Interviewer: Let's open on the starting design, an antibody Fv set against a poly(A) polymerase from a Clostridiaceae bacterium, possibly just one domain of it. Residues are numbered sequentially along each chain.
Target sequence: MKKIKIKKVNIDAFIAALDNCKGNVWLTTDEGDKYNLRSKLSQLVGLSSILKGADIVDAELLIENEEDAPILLTHLMYG
Starting heavy (HC) and light (LC) chains: VH: EVQLAESGGGLVQPGGSLRLSCAASGFTLSSYFMHWVRQVTGNGLEWVSTIFRRGSTNYSDSVKGRFTVSRENAKNALFLQINGLRAGDTAVYYCARLDFPDDVLSELWGRGTLVTVSS VL: DIQMTQSPSSLSASLGDRVTITCRASQTTISVLNWYQQKPGKAPKLLIYGTSNLEIGVPSRFSGSGSGTDFTLTISSLQPEDFATYYCQQLTLGLRWTFGQGTRLEIK

Co-folded model of the target and the binder:
Amino acid sequence: MKKIKIKKVNIDAFIAALDNCKGNVWLTTDEGDKYNLRSKLSQLVGLSSILKGADIVDAELLIENEEDAPILLTHLMYG
Amino acid sequence: EVQLAESGGGLVQPGGSLRLSCAASGFTLSSYFMHWVRQVTGNGLEWVSTIFRRGSTNYSDSVKGRFTVSRENAKNALFLQINGLRAGDTAVYYCARLDFPDDVLSELWGRGTLVTVSS
Amino acid sequence: DIQMTQSPSSLSASLGDRVTITCRASQTTISVLNWYQQKPGKAPKLLIYGTSNLEIGVPSRFSGSGSGTDFTLTISSLQPEDFATYYCQQLTLGLRWTFGQGTRLEIK
């Protein structure tokens, strides 16, 4: 399992990358909530909670399958 | 028992104001995203506003600038301040919980409170 | 702005009929499509979330399908308790809600 702090996200590219992941990817918020981004409803609710206009509040990804990390990192850190 | 109860509706003149309340029991209101949704008599449903767990807010374009949603955690209550009322704001106003905390769908509605804006 | 158009606006059907209600979004976006049932004097009730997932306690005669801009709600065998108005609802980024106009379902 790998933890990644996120600062900026390209929403369309990130969602596309999630579709290519093999394991669960959890979004955790500074409020302590977890959203499994493999579910479209959980994905929408979770992403809505961290996007405030163009900015991102503090959030982390928990990537269960470490093979998924390079795919996601390519689209996350690029703000 | 888990429930939501709206109050504060009534008859008001155009341009007037009301403060709607939504009391939550059986759960902590600030642990969920909460919403106001209204139903115009003889018409369908219209979303009004959402308050996020951390307190940020979002509004429909039709009420933005006139309506303010807020939360008082000590009272476990949600509020909607509705100002500059027009005939088109006449509706039953519902308080709703719709959230997906920890991957568990949480959906609950109150019974609504009627706001009537006289002509 | 996204517009949601339901068809038909009203429908008469006999008990046991298969009923289909459609919902069309004016454009595609990152969203989730839900279906609600509302009986007179009651708050709306979630039937289906995320296009095809039945909410707990909803009878299996209800089903949802669709993709892109076109979605359907189907009742496979109409029962007396299914008289209601049905709404599609799109939930979009920022937790914004858009409802269809509603479909009133009546017994013939």
């Amino acid at each position: 399992m790998k933890k990644i702090k996120i600062k900026k996200v390209n929403i369309d590219a990130f969602i596309a990358a999630l579709d290519n992941c093999k394991g669960n990817v959890w979004l955790t918020t500074d409020e302590g909530d977890k959203y499994n981004l493999r579910s479209k409803l959980s994905q929408l609710v979770g992403l809505s909670s961290i996007l405030k206009g163009a900015d991102i509040v503090d959030a982390e990804l928990l990537i269960e399958n470490e093979e998924d990390a390079p795919i996601l990192l390519t689209h996350l850190m690029y703000g | 028992e888990v429930q939501l109860a709206e109050s504060g509706g009534g008859l008001v003149q155009p341009g007037g104001s009301l403060r709607l309340s939504c009391a939550a029991s059986g759960f902590t209101l600030s642990s969920y995203f909460m919403h106001w949704v209204r139903q115009v008599t003889g018409n369908g449903l219209e979303w009004v506003s959402t308050i996020f767990r951390r307190g940020s807010t979002n509004y429909s374009d039709s009420v933005k600038g006139r309506f303010t949603v807020s939360r008082e955690n000590a009272k476990n209550a949600l509020f909607l301040q509705i100002n500059g009322l027009r005939a088109g704001d006449t509706a039953v106003y519902y308080c709703a919980r719709l959230d997906f905390p920890d991957d568990v769908l949480s959906e609950l509605w109150g019974r609504g409170t009627l706001v009537t804006v006289s002509s | 702005d996204i517009q949601m158009t339901q068809s038909p606006s009203s429908l008469s059907a006999s008990l046991g009929d298969r009923v289909t209600i459609t919902c069309r979004a004016s454009q595609t976006t990152i969203s989730v499509l839900n279906w609600y049932q509302q009986k007179p004097g009651k708050a709306p009730k979630l039937l289906i979330y995320g296009t095809s997932n039945l909410e707990i306690g909803v009878p299996s005669r209800f089903s949802g399908s669709g993709s892109g801009t076109d979605f359907t709600l189907t009742i496979s065998s109409l029962q007396p308790e299914d008289f209601a108005t049905y709404y599609c609802q799109q939930l979009t980024l920022g937790l914004r809600w858009t409802f269809g106009q509603g479909t009133r379902l009546e017994i013939k």
How does it sit?

Designer: Both chains share the work. HC Phe33 and Phe52 rest on target Val45, Ser48 and Ser49, while HC Arg53 and Arg54 form salt bridges with an acidic stretch: Arg53 with target Asp33, Arg54 with Asp30 and Glu31. In CDR-H3, HC Phe100 covers target Leu41 and Ser42, and HC Asp102 pairs backbone to backbone with Lys34. The light chain lies over a greasy helical surface, with LC Ile30, Val32, Leu91, Leu93 and Leu95 touching target residues such as Ile11, Ile15, Leu41, Leu44 and Val45. All of this, including who binds better, is computed from modeled complexes; nothing has been measured.

Interviewer: First round: HC R53K + LC I30Y, one substitution in CDR-H2 and one in CDR-L1. Does the pair make this a better binder?

Designer: Yes, it is predicted to bind better, so it becomes the running best. HC Lys53 keeps the salt bridge with target Asp33 and the hydrogen bond to Tyr35. LC Ile30 packed against target Ile11 and Ile15; Tyr30 keeps Ile15 and adds a hydrogen bond to Asp12. A plausible reason is that tyrosine brings a polar group to Asp12 without giving up all the greasy contact. The two arrived together, so neither earns the credit alone.

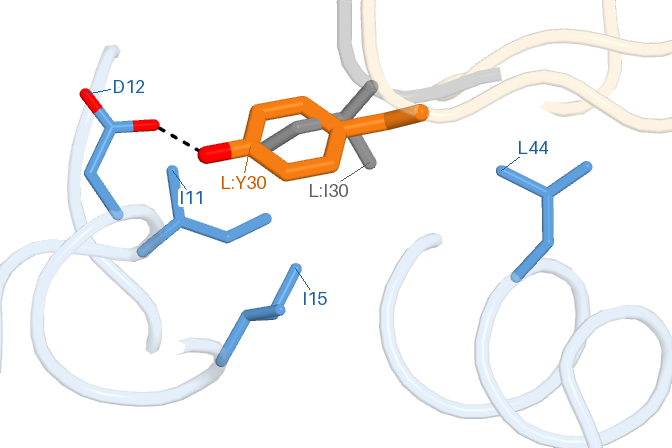
LC I30Y, with the old side chain in gray, the new one in orange and target residues Ile11, Asp12, Ile15 and Leu44 in blue. Throughout, dashed lines are the polar contacts of just the one model drawn; only those that persist from model to model count as bonds in the text.

Interviewer: Next, two neighbors in CDR-H3: HC F100L + HC D102G. Is that variant a stronger or weaker binder than the running best?

Designer: Neither; it is predicted to be about on par, so the running best stays. HC Leu100 still covers target Leu41 and Ser42, as Phe100 did. HC Gly102 loses the side chain's hydrogen bond to the backbone of target Lys34, but keeps the backbone-to-backbone one. It also removes a negative charge near target Asp33, which may offset the lost bond.

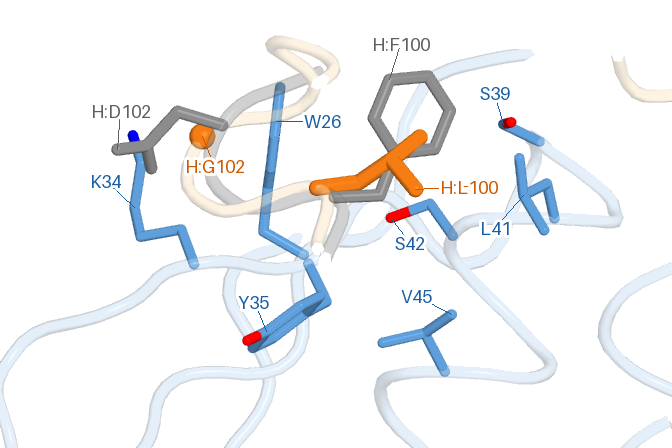
HC F100L and D102G beside target residues Trp26, Lys34, Tyr35, Ser39, Leu41, Ser42 and Val45.

Interviewer: Now HC D99Y + LC T92W, in CDR-H3 and CDR-L3. Would that be a gain or a loss for binding to the target?

Designer: A large loss, by prediction, and it is not carried forward. In the running best, HC Asp99 hydrogen-bonds to target Tyr35 and lies against it, while LC Thr92 only grazes Leu44 and Ser48. The model can't place the variant reliably, so its new contacts can't be read. Two bulky aromatic side chains replacing smaller polar ones may be hard to accommodate, but which one hurts more is open.

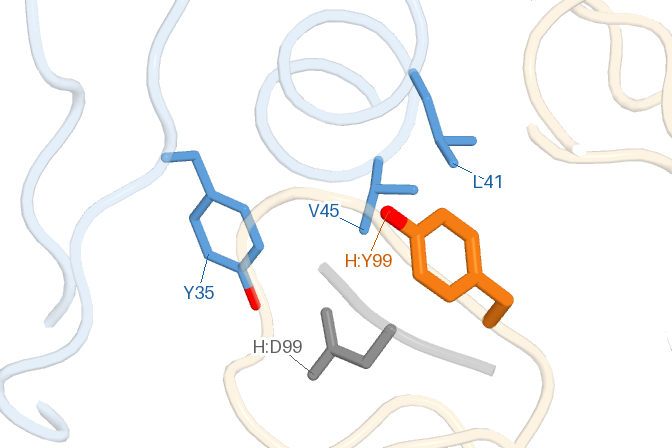
HC D99Y laid onto the earlier design's pose, near target residues Tyr35, Leu41 and Val45.

Interviewer: HC D102G returns, this time with LC L91E in CDR-L3. Does D102G + L91E make a better binder?

Designer: No, a weaker one, according to the prediction. HC Gly102 again keeps its backbone pairing with target Lys34. LC Glu91 still lies against target Leu44, as Leu91 did, but now puts a charge on a greasy residue. Since D102G came out about even alongside F100L, suspicion falls on L91E, though that isn't proof. The running best is unchanged.

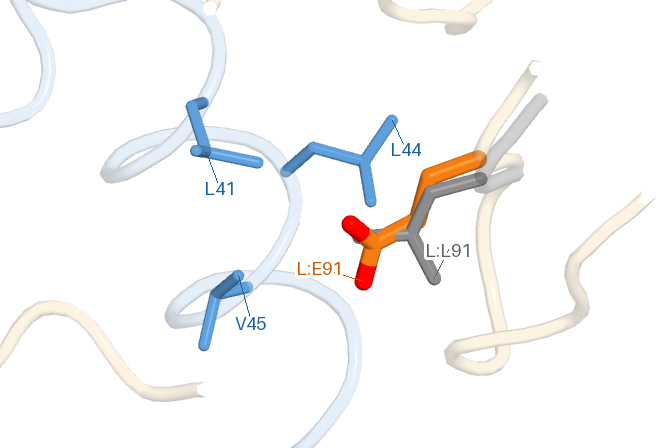
LC L91E near target residues Leu41, Leu44 and Val45.

Interviewer: Then HC F33W + LC L95F, a larger ring in CDR-H1 and a ring in CDR-L3. Is this variant stronger or weaker than the running best?

Designer: Far weaker, as predicted, so it is dropped. HC Phe33 touches target Tyr35, Val45 and Ser49; Trp33 gives up Tyr35 and reaches Gly46 and Ser48 instead. LC Leu95 packs against target Val45 and Ser48, whereas Phe95 keeps Val45 and meets Ser48 through a backbone hydrogen bond. Contact is rearranged more than lost, so the likeliest reading is that the extra bulk fits poorly.

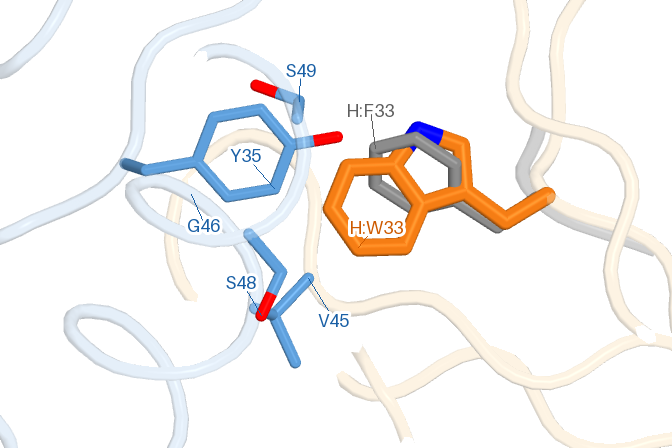
HC F33W near target residues Tyr35, Val45, Gly46, Ser48 and Ser49.

Interviewer: Back to CDR-H2 and CDR-L3 with HC R54K + LC L91M. Would that be a gain or a loss?

Designer: A gain, by prediction, and it becomes the running best. HC Lys54 keeps Arg54's salt bridge with target Asp30 and also lies against Glu31. LC Met91 covers target Leu41 as well as the Leu44 that Leu91 touched. Meanwhile LC Tyr30 leaves target Asp12 for Gln43 and Leu44. Long, unbranched methionine may suit this greasy surface, but the pair doesn't show which substitution helps.

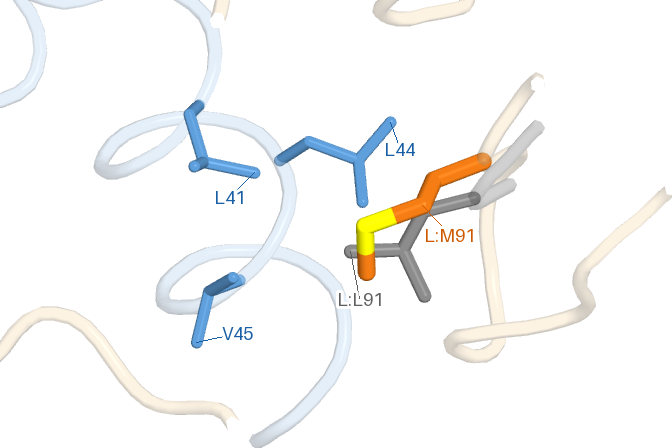
LC L91M near target residues Leu41, Leu44 and Val45.

Interviewer: HC F52Y + LC T92V: a hydroxyl added in CDR-H2 and one removed in CDR-L3. Does it make the binder better?

Designer: No, it is predicted to be much worse, and the running best holds. HC Phe52 packs on target Ser48 and Ser49; Tyr52 retains only Ser49. LC Val92 grazes target Leu44 and Ser48 just as Thr92 did. LC Tyr30 also loses its contacts with target Gln43. The added hydroxyl may disturb a snug ring, though these changes look small beside so large a predicted drop.

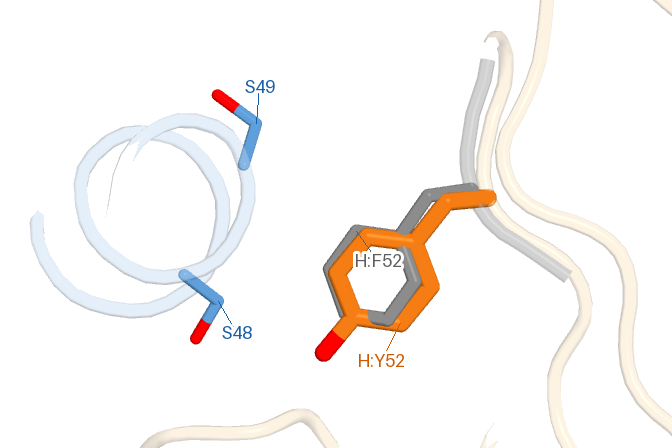
HC F52Y near target residues Ser48 and Ser49.

Interviewer: HC F52T + HC D99Y takes the aromatic off position 52 and puts one at 99. Is that variant stronger or weaker than the running best?

Designer: Much weaker, on the prediction, so it goes no further. Neither HC Thr52 nor HC Tyr99 holds a steady contact with the target, where Phe52 had Ser48 and Ser49 and Asp99 had Tyr35. HC Lys53's hydrogen bond to Tyr35 and HC Asp102's backbone pairing with Lys34 vanish too. Threonine is probably too small to replace the ring's coverage, but the two losses can't be separated.

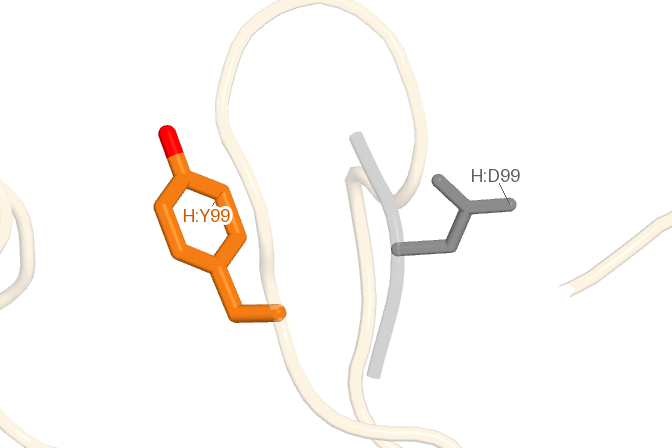
HC D99Y, with the earlier binder laid onto the new pose; no target residue is close enough to be drawn.

Interviewer: HC F33Q + HC K53E: a polar side chain in CDR-H1 and a reversed charge in CDR-H2. A gain or a loss for binding?

Designer: A loss, the prediction says, and the running best stays. HC Lys53 has a salt bridge with target Asp33; Glu53 sets a negative charge near that aspartate, which should repel it. HC Gln33 makes only light contact with Tyr35, Val45 and Ser49, where Phe33 packed firmly on the last two. Both changes look unfavorable, and their shares are unknown.

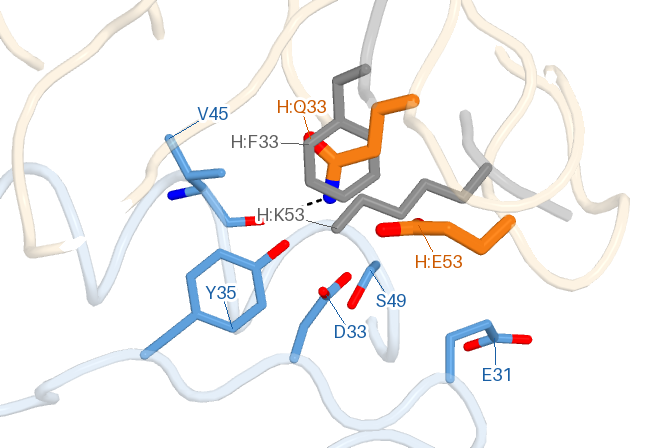
HC K53E and F33Q near target residues Glu31, Asp33, Tyr35, Val45 and Ser49.

Interviewer: HC L105I + LC Y30F, the second removing just a hydroxyl in CDR-L1. Does this make a better binder?

Designer: No, a far worse one, as modeled, so it is set aside. LC Tyr30 hydrogen-bonds to target Gln43 and to the backbone of Leu44. Phe30 still packs on Ile15, Gln43 and Leu44, and adds Lys40, but loses both bonds. HC position 105 grazes target Leu41 either way. The missing hydroxyl is the likelier culprit, though L105I isn't cleared.

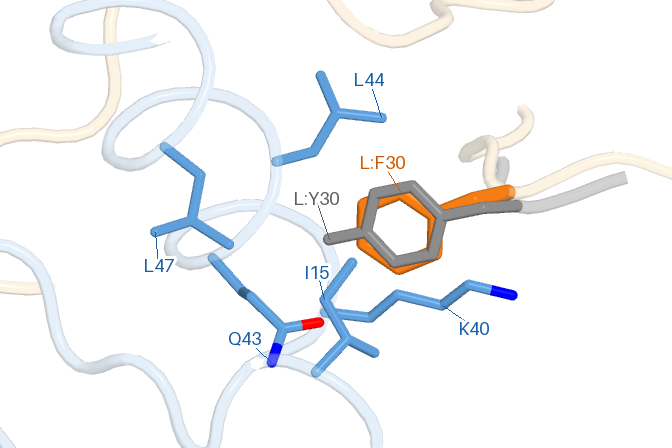
LC Y30F near target residues Ile15, Lys40, Gln43, Leu44 and Leu47.

Interviewer: HC D103W + LC M91T, in CDR-H3 and CDR-L3. Is it a stronger or weaker binder than the running best?

Designer: Weaker by a wide margin, in the prediction, and not kept. HC Asp103 lies against target Trp26 and Asn36 and hydrogen-bonds to Asn36; LC Met91 covers Leu41 and Leu44. The variant has no dependable modeled placement, so what replaces those contacts is unknown. Tryptophan is much larger than aspartate, and threonine shorter and more polar than methionine; either could be at fault.

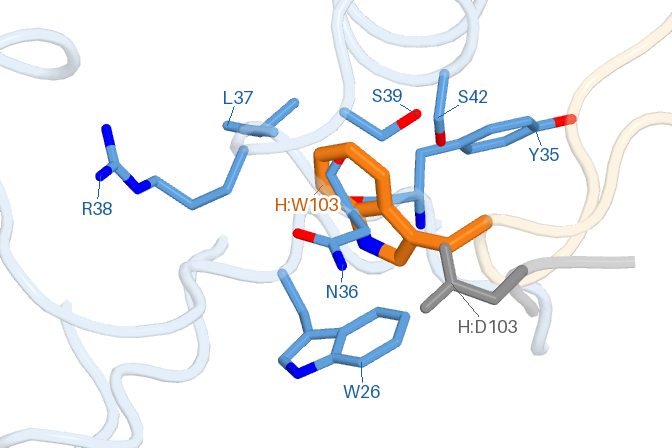
HC D103W laid onto the earlier design's pose, near target residues Trp26, Tyr35, Asn36, Leu37, Arg38, Ser39 and Ser42.

Interviewer: Position 103 again, with HC D103H + LC V32Q. Would that be a gain or a loss?

Designer: A big loss is predicted, and the running best stands. HC His103 still touches target Trp26 and Asn36, and adds Ser39, but drops the hydrogen bond to Asn36. LC Gln32 touches the same Lys40, Leu41 and Leu44 as Val32 did. A polar side chain against those leucines may be costly, yet the contacts alone don't account for a drop this size.

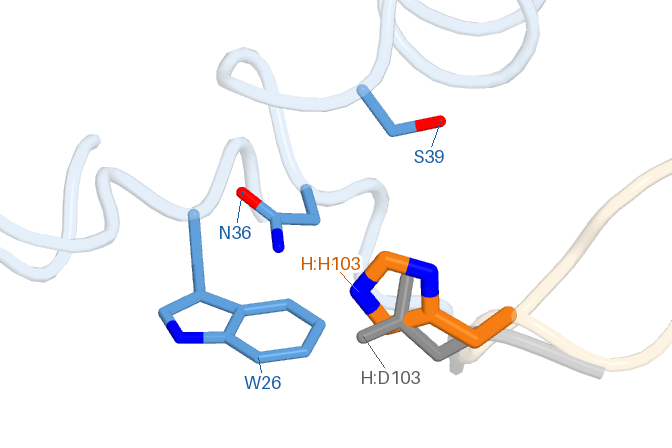
HC D103H near target residues Trp26, Asn36 and Ser39.

Interviewer: HC K54R + LC V32F, so arginine goes back into CDR-H2 while CDR-L1 gets a ring. Does that improve the binder?

Designer: No, it is predicted to be far worse, so the running best keeps both residues. HC Arg54 holds the salt bridge with target Asp30 but no longer lies against Glu31. LC Phe32 keeps Lys40 and Leu41 and loses Leu44. Phenylalanine may simply be too big where valine sits, though the pairing leaves that unsettled.

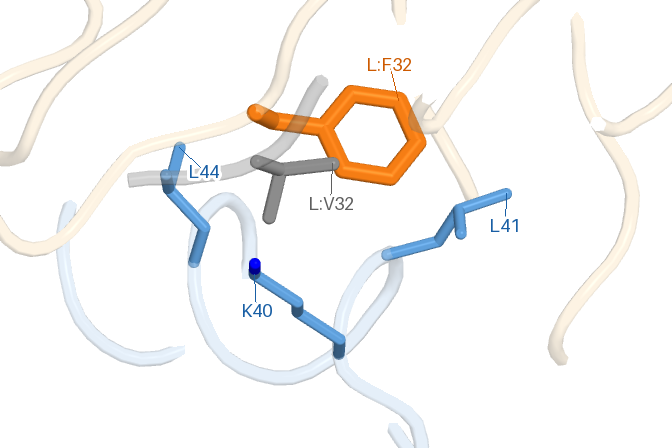
LC V32F near target residues Lys40, Leu41 and Leu44.

Interviewer: Two CDR-L1 substitutions together, LC Y30L + LC V32D. Is the variant stronger or weaker than the running best?

Designer: Far weaker, by prediction, and it is left behind. LC Leu30 packs on target Ile15 and Leu44 but has none of Tyr30's hydrogen bonds. LC Asp32 only grazes Lys40, having let go of Leu41 and Leu44. Putting a charge where a greasy side chain met two leucines is a likely cost, added to the lost polar contacts.

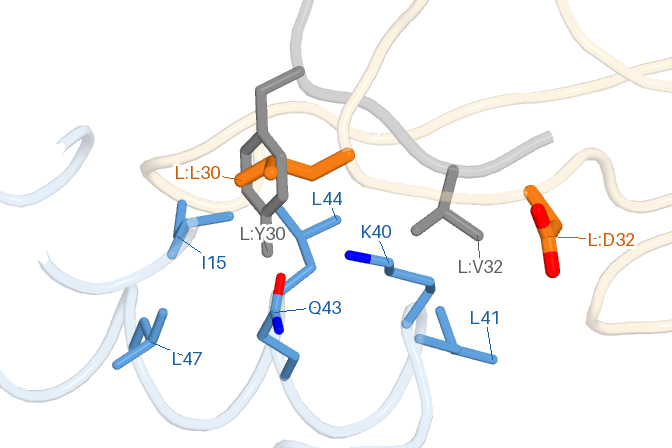
LC Y30L and V32D near target residues Ile15, Lys40, Leu41, Gln43, Leu44 and Leu47.

Interviewer: HC F33L + HC D99Y: a smaller greasy residue in CDR-H1, and tyrosine at 99 once more. A gain or a loss?

Designer: A heavy loss, as computed, so nothing changes in the running best. HC Phe33 packs on target Val45 and Ser49, and HC Asp99 bonds to Tyr35. The model gives no trustworthy position for the variant, so the new contacts stay unknown. D99Y has now accompanied three large predicted losses with different partners, which makes it a strong suspect without clearing F33L.

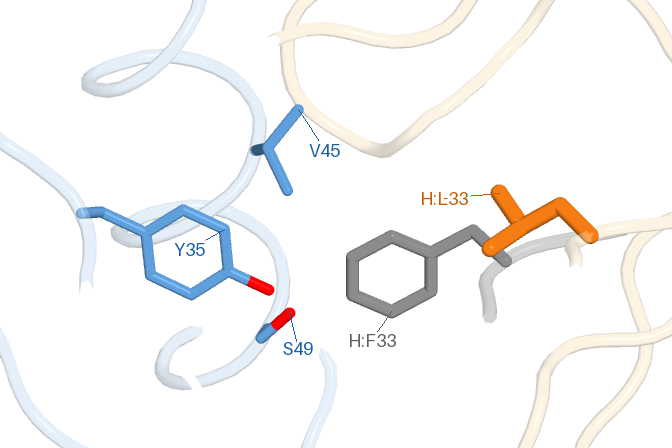
HC F33L near target residues Tyr35, Val45 and Ser49.

Interviewer: Further along CDR-H3, HC P101H + HC D102F. Does this make a better binder?

Designer: No, a worse one, the prediction suggests, and it is not adopted. HC His101 gains a hydrogen bond to target Asp33 but loses Pro101's contact with Tyr35. HC Phe102 packs on Gly32, and both of Asp102's hydrogen bonds with Lys34 disappear. HC Asp103 also loses Asn36. Glycine at 102 kept the backbone pairing, so losing it here may matter.

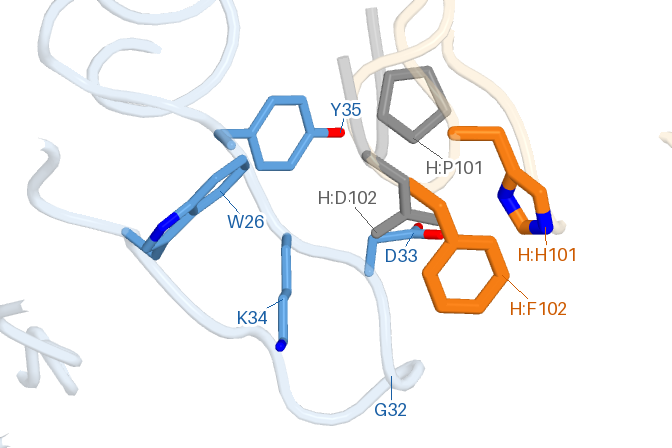
HC D102F and P101H near target residues Trp26, Gly32, Asp33, Lys34 and Tyr35.

Interviewer: LC L93Y + LC L95I, both in CDR-L3. Is that stronger or weaker than the running best?

Designer: Much weaker, in the model's prediction, so the leucines stay. Oddly, LC Tyr93 gains contact: Leu93 touched only target Ile11, while Tyr93 adds Ile15, Leu47 and a hydrogen bond to Gln43. LC Ile95 keeps Ser48 but loses Val45. Leucine's shape may suit position 95 better than branched isoleucine, but the contacts don't really explain the size of the loss.

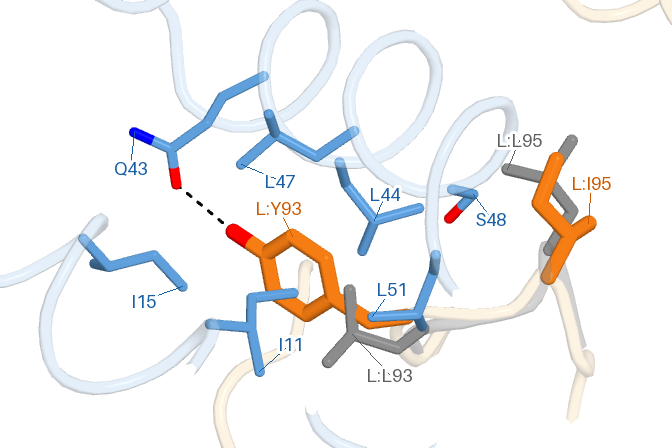
LC L93Y and L95I near target residues Ile11, Ile15, Gln43, Leu44, Leu47, Ser48 and Leu51.

Interviewer: HC F100Q + LC M91L, the latter restoring the original leucine. Would that be a gain or a loss?

Designer: Neither one; the prediction puts it about level, and the running best remains. HC Phe100 packs on target Leu41 and Ser42; Gln100 instead hydrogen-bonds to the backbone of Ser42. LC Leu91 touches Leu41, Leu44 and Val45 only lightly, and LC Tyr30 swings from Gln43 back to Asp12. The new polar bond may make up for lost greasy contact.

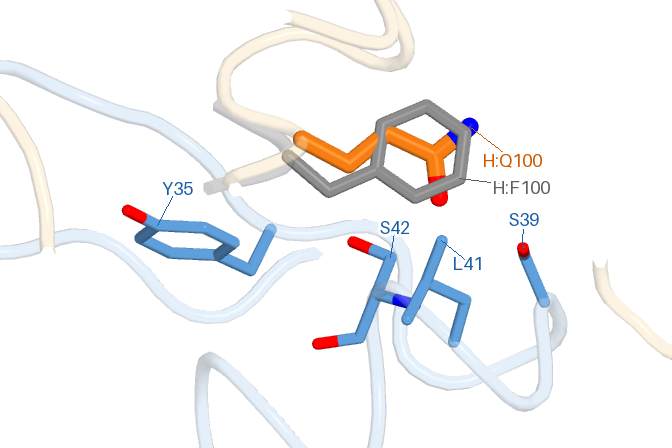
HC F100Q near target residues Tyr35, Ser39, Leu41 and Ser42.

Interviewer: Which design ends up as the overall best?

Designer: The one carrying HC R53K + HC R54K + LC I30Y + LC L91M. It is predicted to bind far better than the start, with moderate confidence in the modeled interface.
Final heavy and light chains: VH: EVQLAESGGGLVQPGGSLRLSCAASGFTLSSYFMHWVRQVTGNGLEWVSTIFKKGSTNYSDSVKGRFTVSRENAKNALFLQINGLRAGDTAVYYCARLDFPDDVLSELWGRGTLVTVSS VL: DIQMTQSPSSLSASLGDRVTITCRASQTTYSVLNWYQQKPGKAPKLLIYGTSNLEIGVPSRFSGSGSGTDFTLTISSLQPEDFATYYCQQMTLGLRWTFGQGTRLEIK

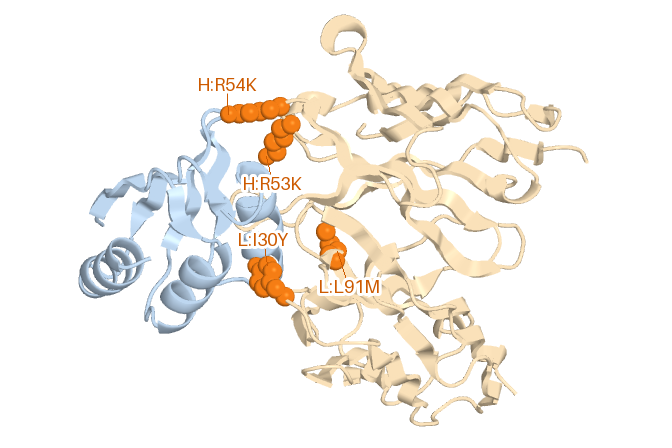
The whole final complex, target in pale blue and binder in pale orange, with the side chains that differ from the start as orange spheres.

Interviewer: So what does this target want from a binder?

Designer: Most substitutions came in pairs, so these are leanings. For the acidic stretch, Asp30 to Asp33, the predictions favor lysine at HC 53 and 54; a negative charge at 53 looks unwise. Over Val45, Ser48 and Ser49, they favor phenylalanine at HC 33 and 52: every replacement tried there sat in a losing pair, whether larger, smaller or more polar.

In CDR-H3, they favor keeping aspartate at HC 99, facing Tyr35, and at 103, beside Trp26 and Asn36. Bulky aromatics look risky at both. HC 100 seems tolerant, since leucine and glutamine each came out about even in their pairs. At HC 102, what seems worth protecting is the backbone pairing with Lys34.

On the light chain, they favor tyrosine at 30, greasy enough for Ile15 and Leu44 yet able to hydrogen-bond, and compact, greasy valine at 32. Methionine or leucine suits 91, over Leu41 and Leu44, while glutamate there is suspect. Leucine is the safer choice at 93 and 95, though the reason at 93 is unclear. Above all, avoid burying charge against the leucines, and don't take added contacts as proof of a better binder.